# Side-chain requirements for a nanobody against a DUF4115 domain

A surface made mostly of small and polar residues offers a binder little hydrophobic area to bury, and each hydrogen bond formed there must compete with water. The site examined here, on a DUF4115 domain-containing protein from Chromobacteriaceae, posed this problem across its strands and adjoining loops. All structures and changes in binding were computed, and none was measured.

Target sequence: MADAASGHIQLNAQQAAWISVIDATGKKLQYGTLEAGSSKELTGTPPFQLKIGNAAQVQLSFNGQPVALTDKIRGTTAKIELK

Starting nanobody (VHH) sequence: QVQLVESGGGLVQAGDSLRLSCAASGRTDSIYAEAWFRQAPGKEREFVAAILWSTGITYYADSVRGRFTISKDNAKNTVNLRMNSLKSEDTAIYYCAARTLSSLFNAKKDEYYDYWGQGTQVTVSS

The two are predicted to dock like this:
Amino acid sequence: MADAASGHIQLNAQQAAWISVIDATGKKLQYGTLEAGSSKELTGTPPFQLKIGNAAQVQLSFNGQPVALTDKIRGTTAKIELK
Amino acid sequence: QVQLVESGGGLVQAGDSLRLSCAASGRTDSIYAEAWFRQAPGKEREFVAAILWSTGITYYADSVRGRFTISKDNAKNTVNLRMNSLKSEDTAIYYCAARTLSSLFNAKKDEYYDYWGQGTQVTVSS
């Protein structure tokens, strides 16, 4: 049991979006394009470094809580750290 | 392990509204996502709408966006599809489907859904 050392990320793409998620150990939990309609759940070690293309079309949750991306968008891409 | 039963279908006029319900039983705590698909005679089954159980995130086919609303009632283990402004091209058998796996999937593709209801007929006359 290592729940205190792990985090859960949910990604949902309304339209195609490239997404990178790297956890604290350097593991690439997601690296590539999610298709429109995709739902993906990731587990890894926080903090996470996320880079989300087409970010207005992506919903992000961390440990069951929605994460707002609108104020993180520069151009079409959002960068966010989850910890 | 999960059983799904659709209800609410029927014959309506173009422009009418109709509400479909999908009642889930069995191991309903394992449901990750539920969706509605439809199949008209002679056509392939097509995606209509989906909802993720824990987050409430929804997906819609472009042909129904703005007219149909999918929602869930956790207390009753039901998922509803409210269909407004119905058109003759909405005539089809509507199927409720459920996915119990949380791994990567595409909510719009029927191949990712594990459990299916028997369907309910919706007929929209001109």
């Amino acid at each position: 049991m290592a729940d205190a050392a792990s985090g859960h990320i949910q990604l949902n793409a309304q339209q195609a979006a490239w997404i990178s998620v790297i956890d604290a150990t350097g593991k690439k939990l997601q690296y590539g394009t999610l298709e429109a309609g995709s739902s993906k759940e990731l587990t890894g070690t926080p903090p996470f470094q996320l880079k989300i293309g087409n970010a207005a079309q992506v919903q992000l949750s961390f440990n069951g809580q929605p994460v707002a991306l609108t104020d993180k968008i520069r151009g079409t891409t959002a960068k966010i750290e989850l910890k | 392990q999960v059983q799904l039963v659709e209800s609410g279908g029927g014959l309506v006029q173009a422009g009418d509204s109709l509400r479909l319900s999908c009642a889930a039983s069995g191991r309903t705590d394992s449901i990750y996502a539920e969706a509605w698909f439809r199949q008209a005679p002679g056509k392939e089954r097509e995606f209509v709408a989906a909802i993720l159980w824990s987050t409430g995130i929804t997906y819609y086919a472009d042909s129904v966006r703005g007219r149909f609303t999918i929602s869930k009632d956790n207390a009753k283990n039901t998922v509803n599809l409210r269909m407004n402004s119905l058109k003759s091209e909405d005539t089809a058998i509507y199927y409720c489907a459920a996915r119990t796996l949380s791994s990567l999937f595409n909510a719009k593709k029927d191949e990712y859904y594990d459990y299916w209801g028997q369907g309910t007929q919706v007929t929209v006359s001109s």

Numbering is sequential along each chain and follows no antibody scheme. In the starting model, the binder's CDR3 ran along target residues Glu35 to Glu41, pairing backbones with Gly37 and Ser39. CDR2 lay against target Asn12, Gln14 and Gln59, while Tyr32 of CDR1 hydrogen-bonded to target Gln10. All mutations were in the binder, and each design was made from and compared with the best so far, termed the baseline.

## p.Tyr59Trp + p.Lys108His

The pair p.Tyr59Trp + p.Lys108His was expected to improve binding. In CDR2, Tyr59 had hydrogen-bonded to target Asn12 and the Ser38 backbone while resting on Gln14 and Gly37. Trp59 exchanged those bonds for one to the Ala13 backbone and covered Asn12, Gln14, Gly37 and Ser39, suggesting that a broad indole suited this patch of small and polar residues. In CDR3, His108 added target Ala36 to the lysine's Gly37 contact, and binder Tyr32 also gained a hydrogen bond and packing with target Glu41. Both mutations entered the baseline.

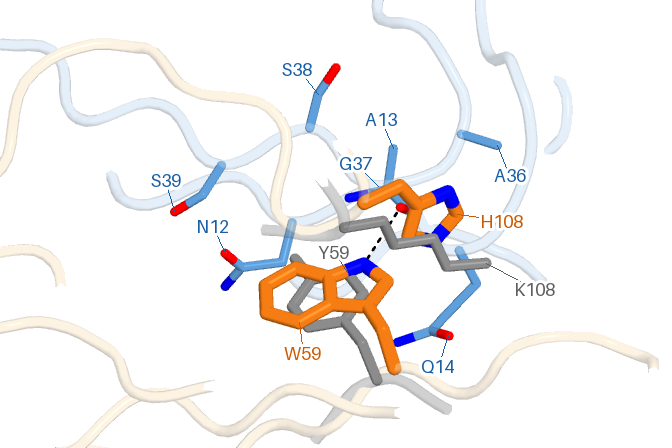
The p.Tyr59Trp + p.Lys108His mutations, with old side chains in gray, new ones in orange, and target residues including Asn12, Gln14 and Gly37 in blue. Here and below, any dashes link polar atoms that lie close in one sampled model; the description keeps to bonds found in a majority of the models.

## p.Thr58Pro + p.Asn106His

The p.Thr58Pro + p.Asn106His mutant looked like a large step backward in prediction, yielding no reliable complex. Thr58 in CDR2 had bonded through its backbone to target Gln14, and Asn106 in CDR3 had bonded to the target's Ala36 backbone while touching Gly37. Proline constrains the chain and lacks an amide hydrogen, and histidine is bulkier than asparagine, so either could have been responsible.

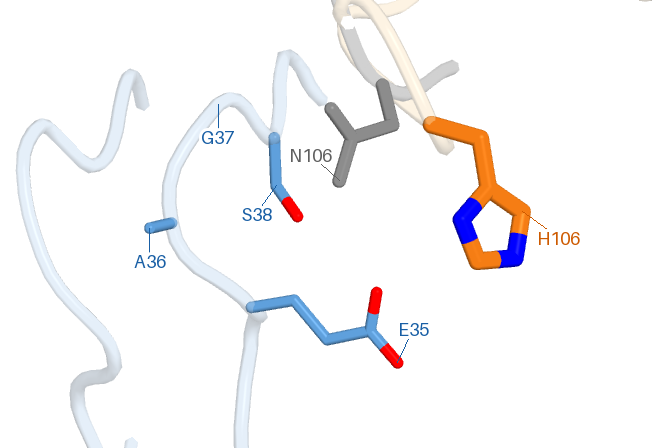
The p.Asn106His mutation laid onto the baseline pose, near target Ala36 and Gly37.

## p.Trp59Phe + p.Lys109Ser

For predicted binding, p.Trp59Phe + p.Lys109Ser was severely detrimental, and the binder could not be placed with confidence. Phenylalanine lacks the ring nitrogen with which Trp59 could bond to target Ala13, and serine cannot sustain the salt bridge between CDR3 Lys109 and target Glu35. The two effects were not separable.

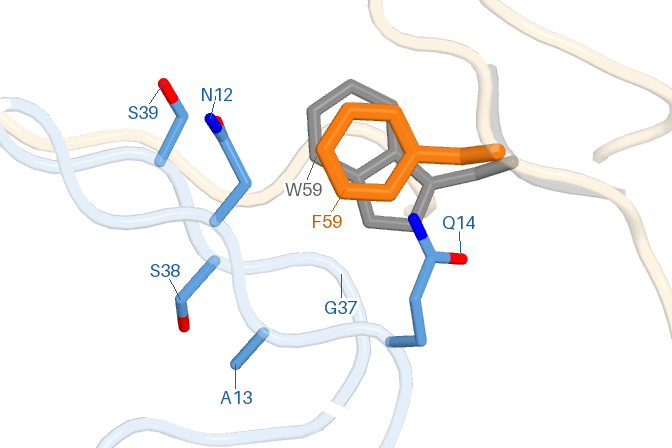
The p.Trp59Phe mutation beside target Asn12, Ala13, Gln14 and Gly37.

## p.Phe105Met

With p.Phe105Met, the binder was predicted to bind far more weakly than the baseline, and its pose was uncertain. Phe105 in CDR3 had both packed against target Ser39 and paired with its backbone. Methionine retains the same backbone groups, which suggested that the rigid, flat ring itself mattered.

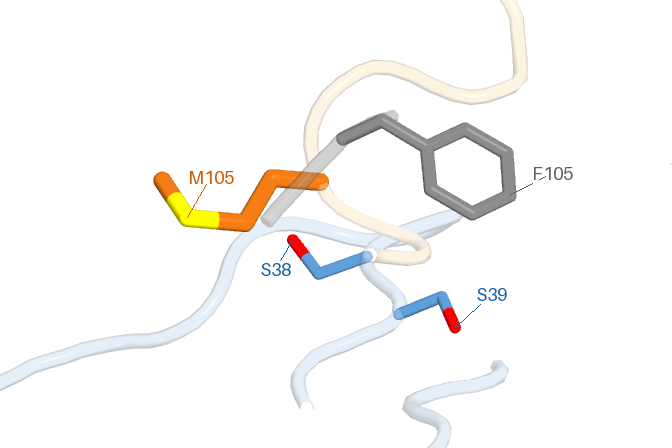
The p.Phe105Met mutation superimposed on the baseline pose, beside target Ser38 and Ser39.

## p.Trp59Phe + p.Ala107Ser

The combination p.Trp59Phe + p.Ala107Ser was expected to weaken binding. Phe59 kept target Gln14 and Gly37 but lost Asn12, Ser39 and the bond to Ala13, and binder Tyr32 disengaged from target Glu41. Ser107 in CDR3 preserved the backbone pairing with target Gly37 and added a further bond to that backbone, which apparently did not offset the losses.

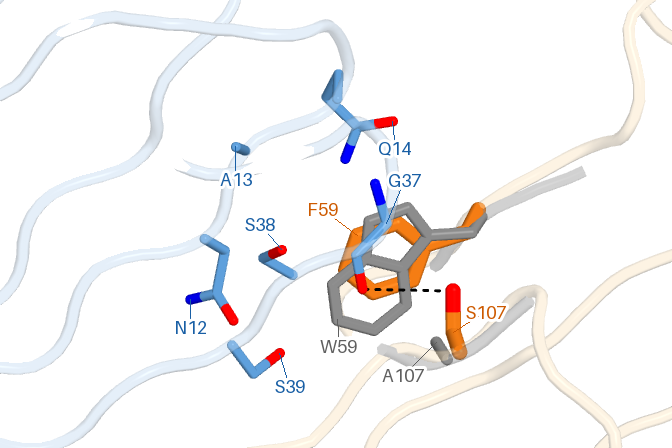
The p.Trp59Phe + p.Ala107Ser mutations with target Asn12, Gln14, Gly37 and Ser39.

## p.Phe105Leu + p.Asn106His

In the model, p.Phe105Leu + p.Asn106His appeared to be a major setback, with no dependable binding geometry. It replaced both the ring over target Ser39 and the amide bonded to target Ala36. Altering neighboring residues may have unsettled this stretch of CDR3, although neither could be singled out.

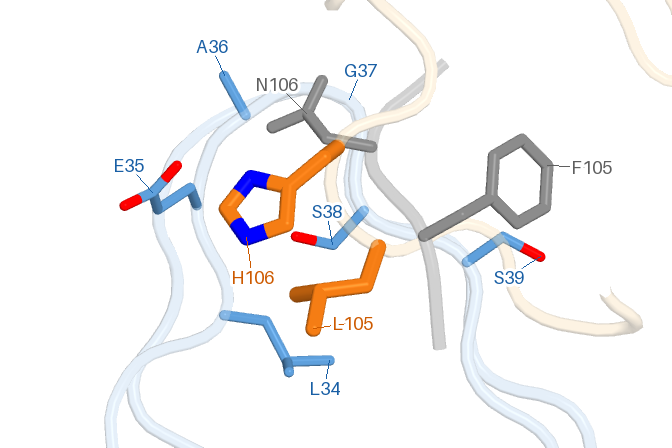
The p.Phe105Leu + p.Asn106His mutations laid onto the baseline pose, along target Leu34 to Ser39.

## p.Trp59Tyr + p.His108Gly

The computed effect of p.Trp59Tyr + p.His108Gly was strongly detrimental, leaving the orientation unresolved. Tyr59 had supported a pose in the starting design, but here the smaller ring came with removal of the side chain that touched target Ala36 and Gly37. Reduced packing, together with glycine's flexibility, was a plausible cause.

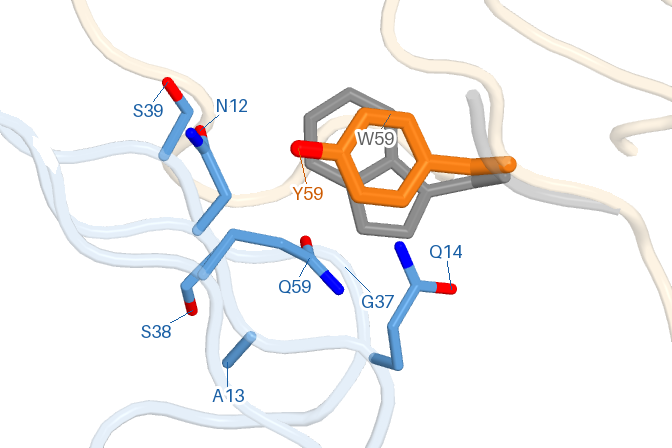
The p.Trp59Tyr mutation overlaid on the baseline pose, near target Asn12, Gln14 and Ser38.

## p.Asn106Thr

Evaluation of p.Asn106Thr predicted much weaker binding than the baseline and gave no trustworthy pose. Threonine is polar, but it is shorter than asparagine and branches near the backbone. The bond to the target's Ala36 backbone therefore seemed to need the particular reach and shape of the amide.

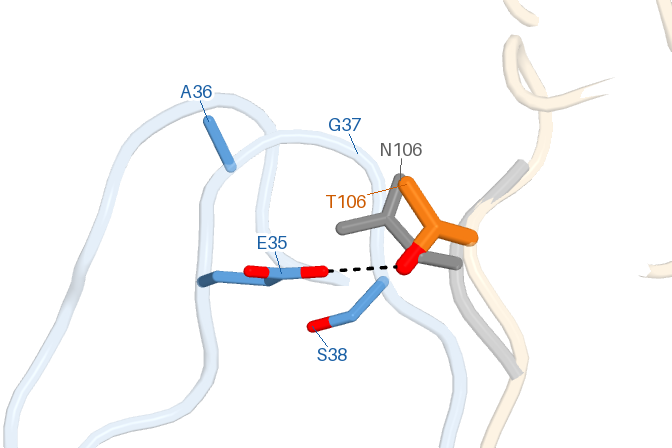
The p.Asn106Thr mutation beside target Glu35 to Ser38.

## p.Tyr32Thr + p.Asn106Arg

The pair p.Tyr32Thr + p.Asn106Arg was expected to weaken binding greatly, and no convincing complex emerged. Threonine was probably too short to replace Tyr32 at target Gln10 and Glu41, while arginine may have been too long for the space by target Ala36 and Gly37. Only the second concern had support from a single mutant at the same position.

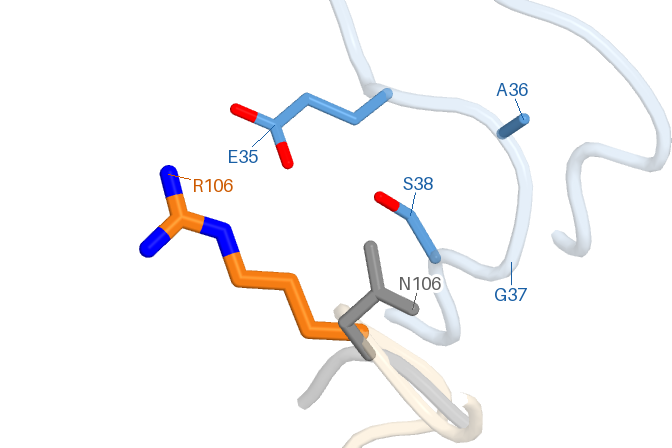
The p.Asn106Arg mutation placed on the baseline pose, near target Glu35, Ala36 and Gly37.

## p.Ala107Arg

The p.Ala107Arg mutant looked far worse in prediction and lacked a well-defined pose. Ala107 had paired backbones with target Gly37, an arrangement that brings the chains close. Since serine had preserved this pairing, the likely difficulty was arginine's bulk or charge.

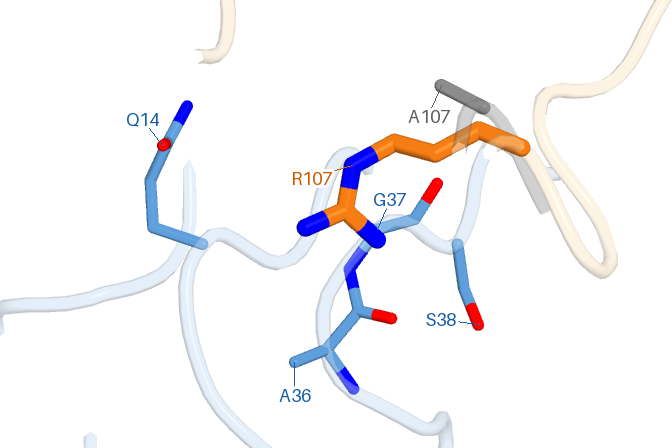
The p.Ala107Arg mutation laid onto the baseline pose, near target Gln14 and Gly37.

## p.Leu104Asp

For binding to the target, p.Leu104Asp was predicted to be beneficial. Leu104 in CDR3 had only packed against target Lys40, whereas Asp104 kept that contact and added a hydrogen bond to the Glu41 backbone. A carboxylate can accept a bond from an exposed backbone amide and may also have suited the nearby lysine, although no salt bridge was seen. The mutation was carried forward.

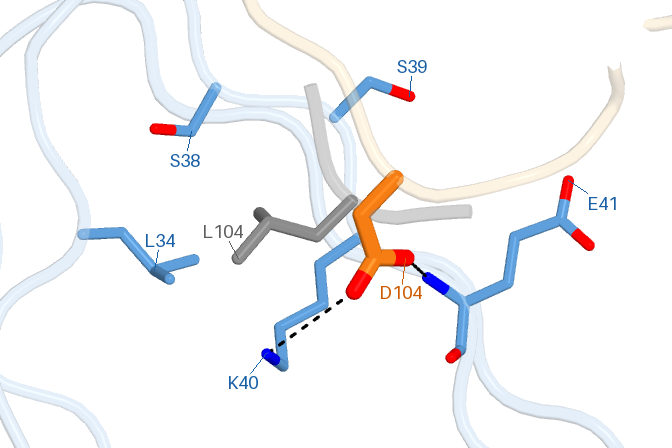
The p.Leu104Asp mutation beside target Ser39, Lys40 and Glu41.

## p.Phe105Ala

The binder carrying p.Phe105Ala was computed to bind far more weakly than the baseline and could not be positioned reliably. A methyl group offers little of the surface that the ring had presented to target Ser39. As with methionine, backbone pairing alone appeared insufficient.

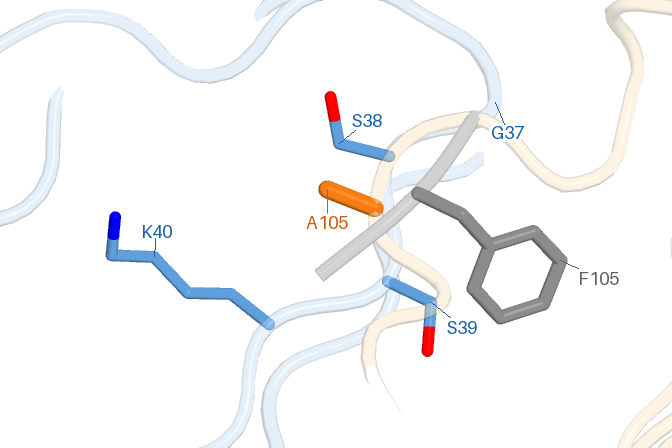
The p.Phe105Ala mutation superimposed on the baseline pose, along target Gly37 to Lys40.

## p.Tyr32Arg + p.Arg99Lys

The combination p.Tyr32Arg + p.Arg99Lys was expected to improve binding. Arg32 gave up the tyrosine's hydrogen bonds to target Gln10 and Glu41 without forming any lasting contact, and CDR3 position 99 had no stable contact as either arginine or lysine. The contacts thus did not explain the gain, nor could it be assigned to one mutation. Both joined the baseline.

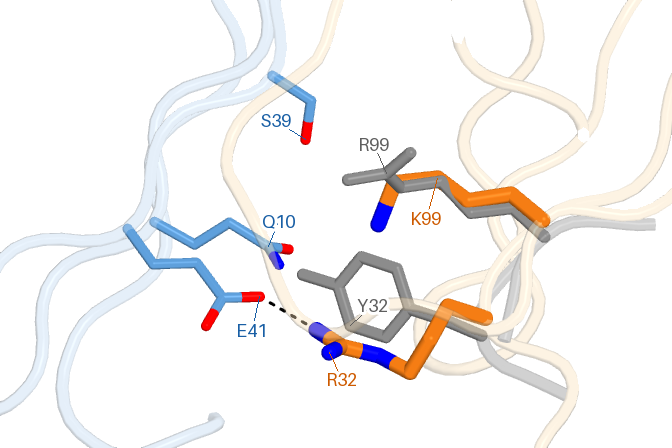
The p.Tyr32Arg + p.Arg99Lys mutations with target Gln10, Ser39 and Glu41.

## p.Arg32Trp + p.Trp59Leu

The modelled p.Arg32Trp + p.Trp59Leu mutant amounted to a large step backward. Trp32 gained packing against target Glu41, and binder Asp62 formed a bond to target Gln15. Leu59, however, retained only target Gln14 and Gly37, losing Asn12, Ser39 and the Ala13 bond. The new contacts seemingly could not substitute for the indole.

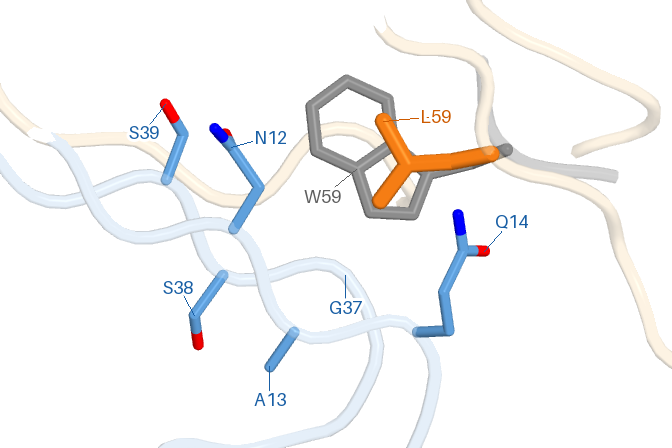
The p.Trp59Leu mutation beside target Asn12, Gln14, Gly37 and Ser39.

## p.His108Lys

For predicted binding, p.His108Lys was essentially neutral. The restored lysine touched target Gly37 but no longer Ala36, so that contact appeared dispensable. This suggested that Trp59 had supplied most of the first design's gain, though the background had since changed. His108 stayed in the baseline.

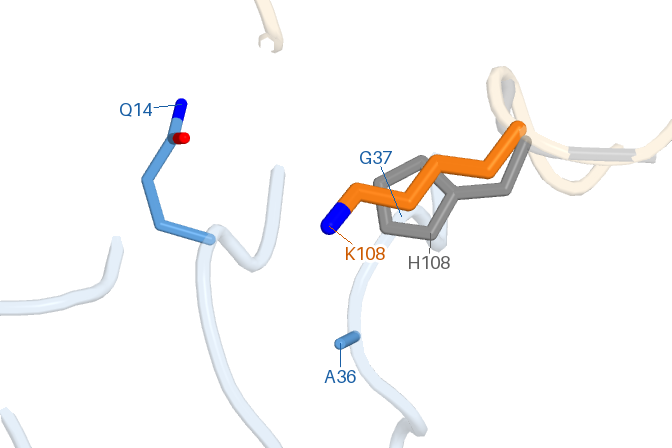
The p.His108Lys mutation near target Gln14, Ala36 and Gly37.

## p.Trp59Tyr + p.Asp104Leu

With p.Trp59Tyr + p.Asp104Leu, predicted binding fell far below the baseline, and no credible pose remained. These reversions removed the side chains that had bonded to the target backbone at Ala13 and Glu41. Because the starting design had been placed with both Tyr59 and Leu104, the severity may have depended on the other accumulated mutations.

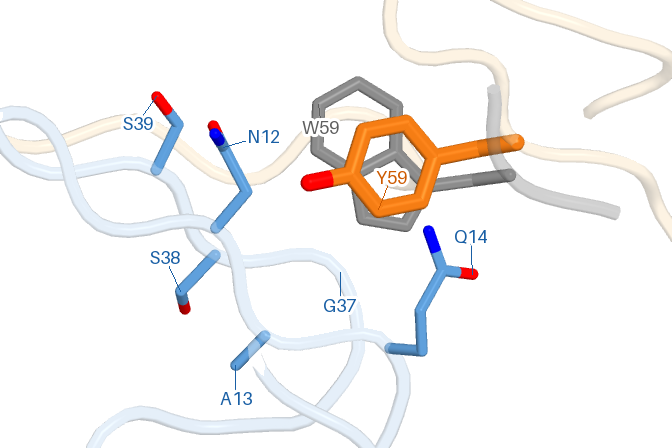
The p.Trp59Tyr mutation with target Asn12, Ala13, Gln14 and Ser38.

## p.Trp59Thr

The mutation p.Trp59Thr was expected to weaken binding sharply. Thr59 only grazed target Gln14, abandoning the rest of the patch and the Ala13 bond. This single substitution isolated the importance of tryptophan and implied that a small polar group could not replace its broad surface.

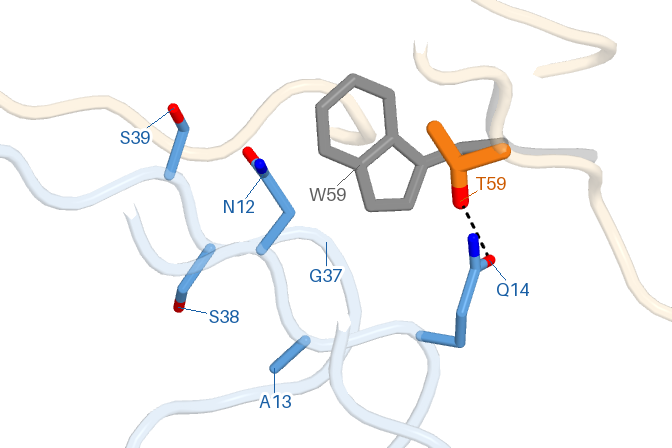
The p.Trp59Thr mutation beside target Asn12, Gln14, Gly37 and Ser39.

## p.Thr55Phe + p.Trp59Tyr

The p.Thr55Phe + p.Trp59Tyr mutant looked like a step backward in the calculation. In CDR2, Phe55 reached target Gln10 and Ser61, where threonine had made no persistent contact. Tyr59 recovered its original bonds to target Asn12 and the Ser38 backbone but lacked the indole's Ser39 packing and Ala13 bond. The result was consistent with a preference for tryptophan, although a cost from Phe55 could not be excluded.

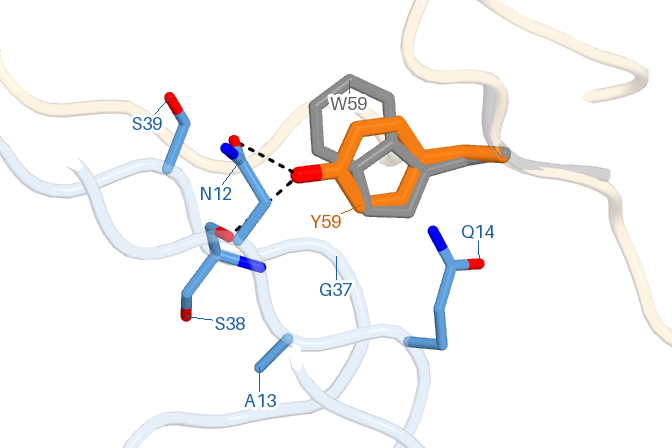
The p.Trp59Tyr mutation near target Asn12, Gln14, Gly37 and Ser38.

## p.Phe105Leu + p.His108Asn

For computed binding, p.Phe105Leu + p.His108Asn was highly detrimental. Leu105 preserved the backbone pairing and packing with target Ser39, but Asn108 scarcely reached target Ala36 and Gly37. Binder Asp104 also lost its contacts with target Lys40 and Glu41, suggesting that one or both mutations had shifted the loop.

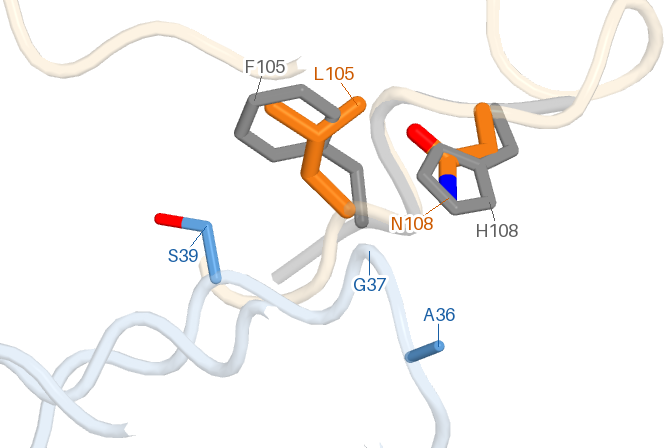
The p.Phe105Leu + p.His108Asn mutations with target Ala36, Gly37 and Ser39.

## The resulting design and the requirements of the site

The best design carried p.Tyr32Arg + p.Tyr59Trp + p.Arg99Lys + p.Leu104Asp + p.Lys108His. It was predicted to bind far better than the starting nanobody, through a confidently modelled interface.

Final sequence: QVQLVESGGGLVQAGDSLRLSCAASGRTDSIRAEAWFRQAPGKEREFVAAILWSTGITWYADSVRGRFTISKDNAKNTVNLRMNSLKSEDTAIYYCAAKTLSSDFNAHKDEYYDYWGQGTQVTVSS

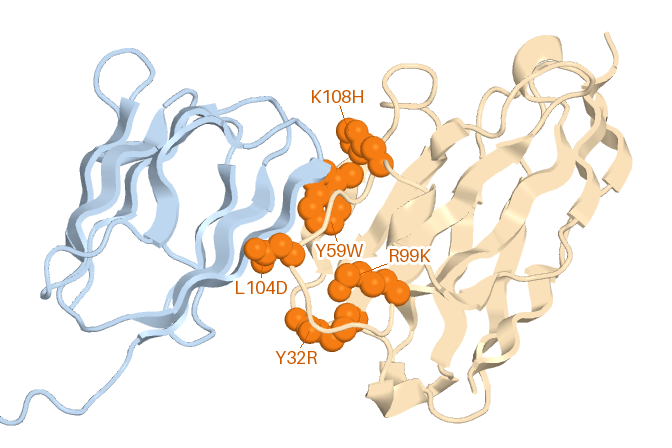
The final complex, with the target in pale blue, the binder in pale orange, and side chains that differ from the start as orange spheres.

The predictions favored a binder that bonded to the target's exposed backbone and covered its small residues with flat rings. In CDR2, this meant tryptophan at position 59, spanning target Asn12, Gln14, Gly37 and Ser39 and bonding to Ala13. In CDR3, it meant aspartate at 104 by target Lys40 and Glu41, phenylalanine at 105 over Ser39, asparagine at 106 for the Ala36 backbone, and a small residue at 107 against Gly37. Position 108 accepted histidine or lysine.

The binder's Ile57 packing against target Asn12 and Gln59, Thr58 bond to Gln14, and Lys109 salt bridge to Glu35 all persisted, but none was tested alone. Arg32 and Lys99 were favored as a pair without steady target contact. The predictions argued against shrinking position 59, replacing Phe105 or Asn106, or placing a long, charged side chain at 107, and new contacts elsewhere did not rescue designs that gave up Trp59.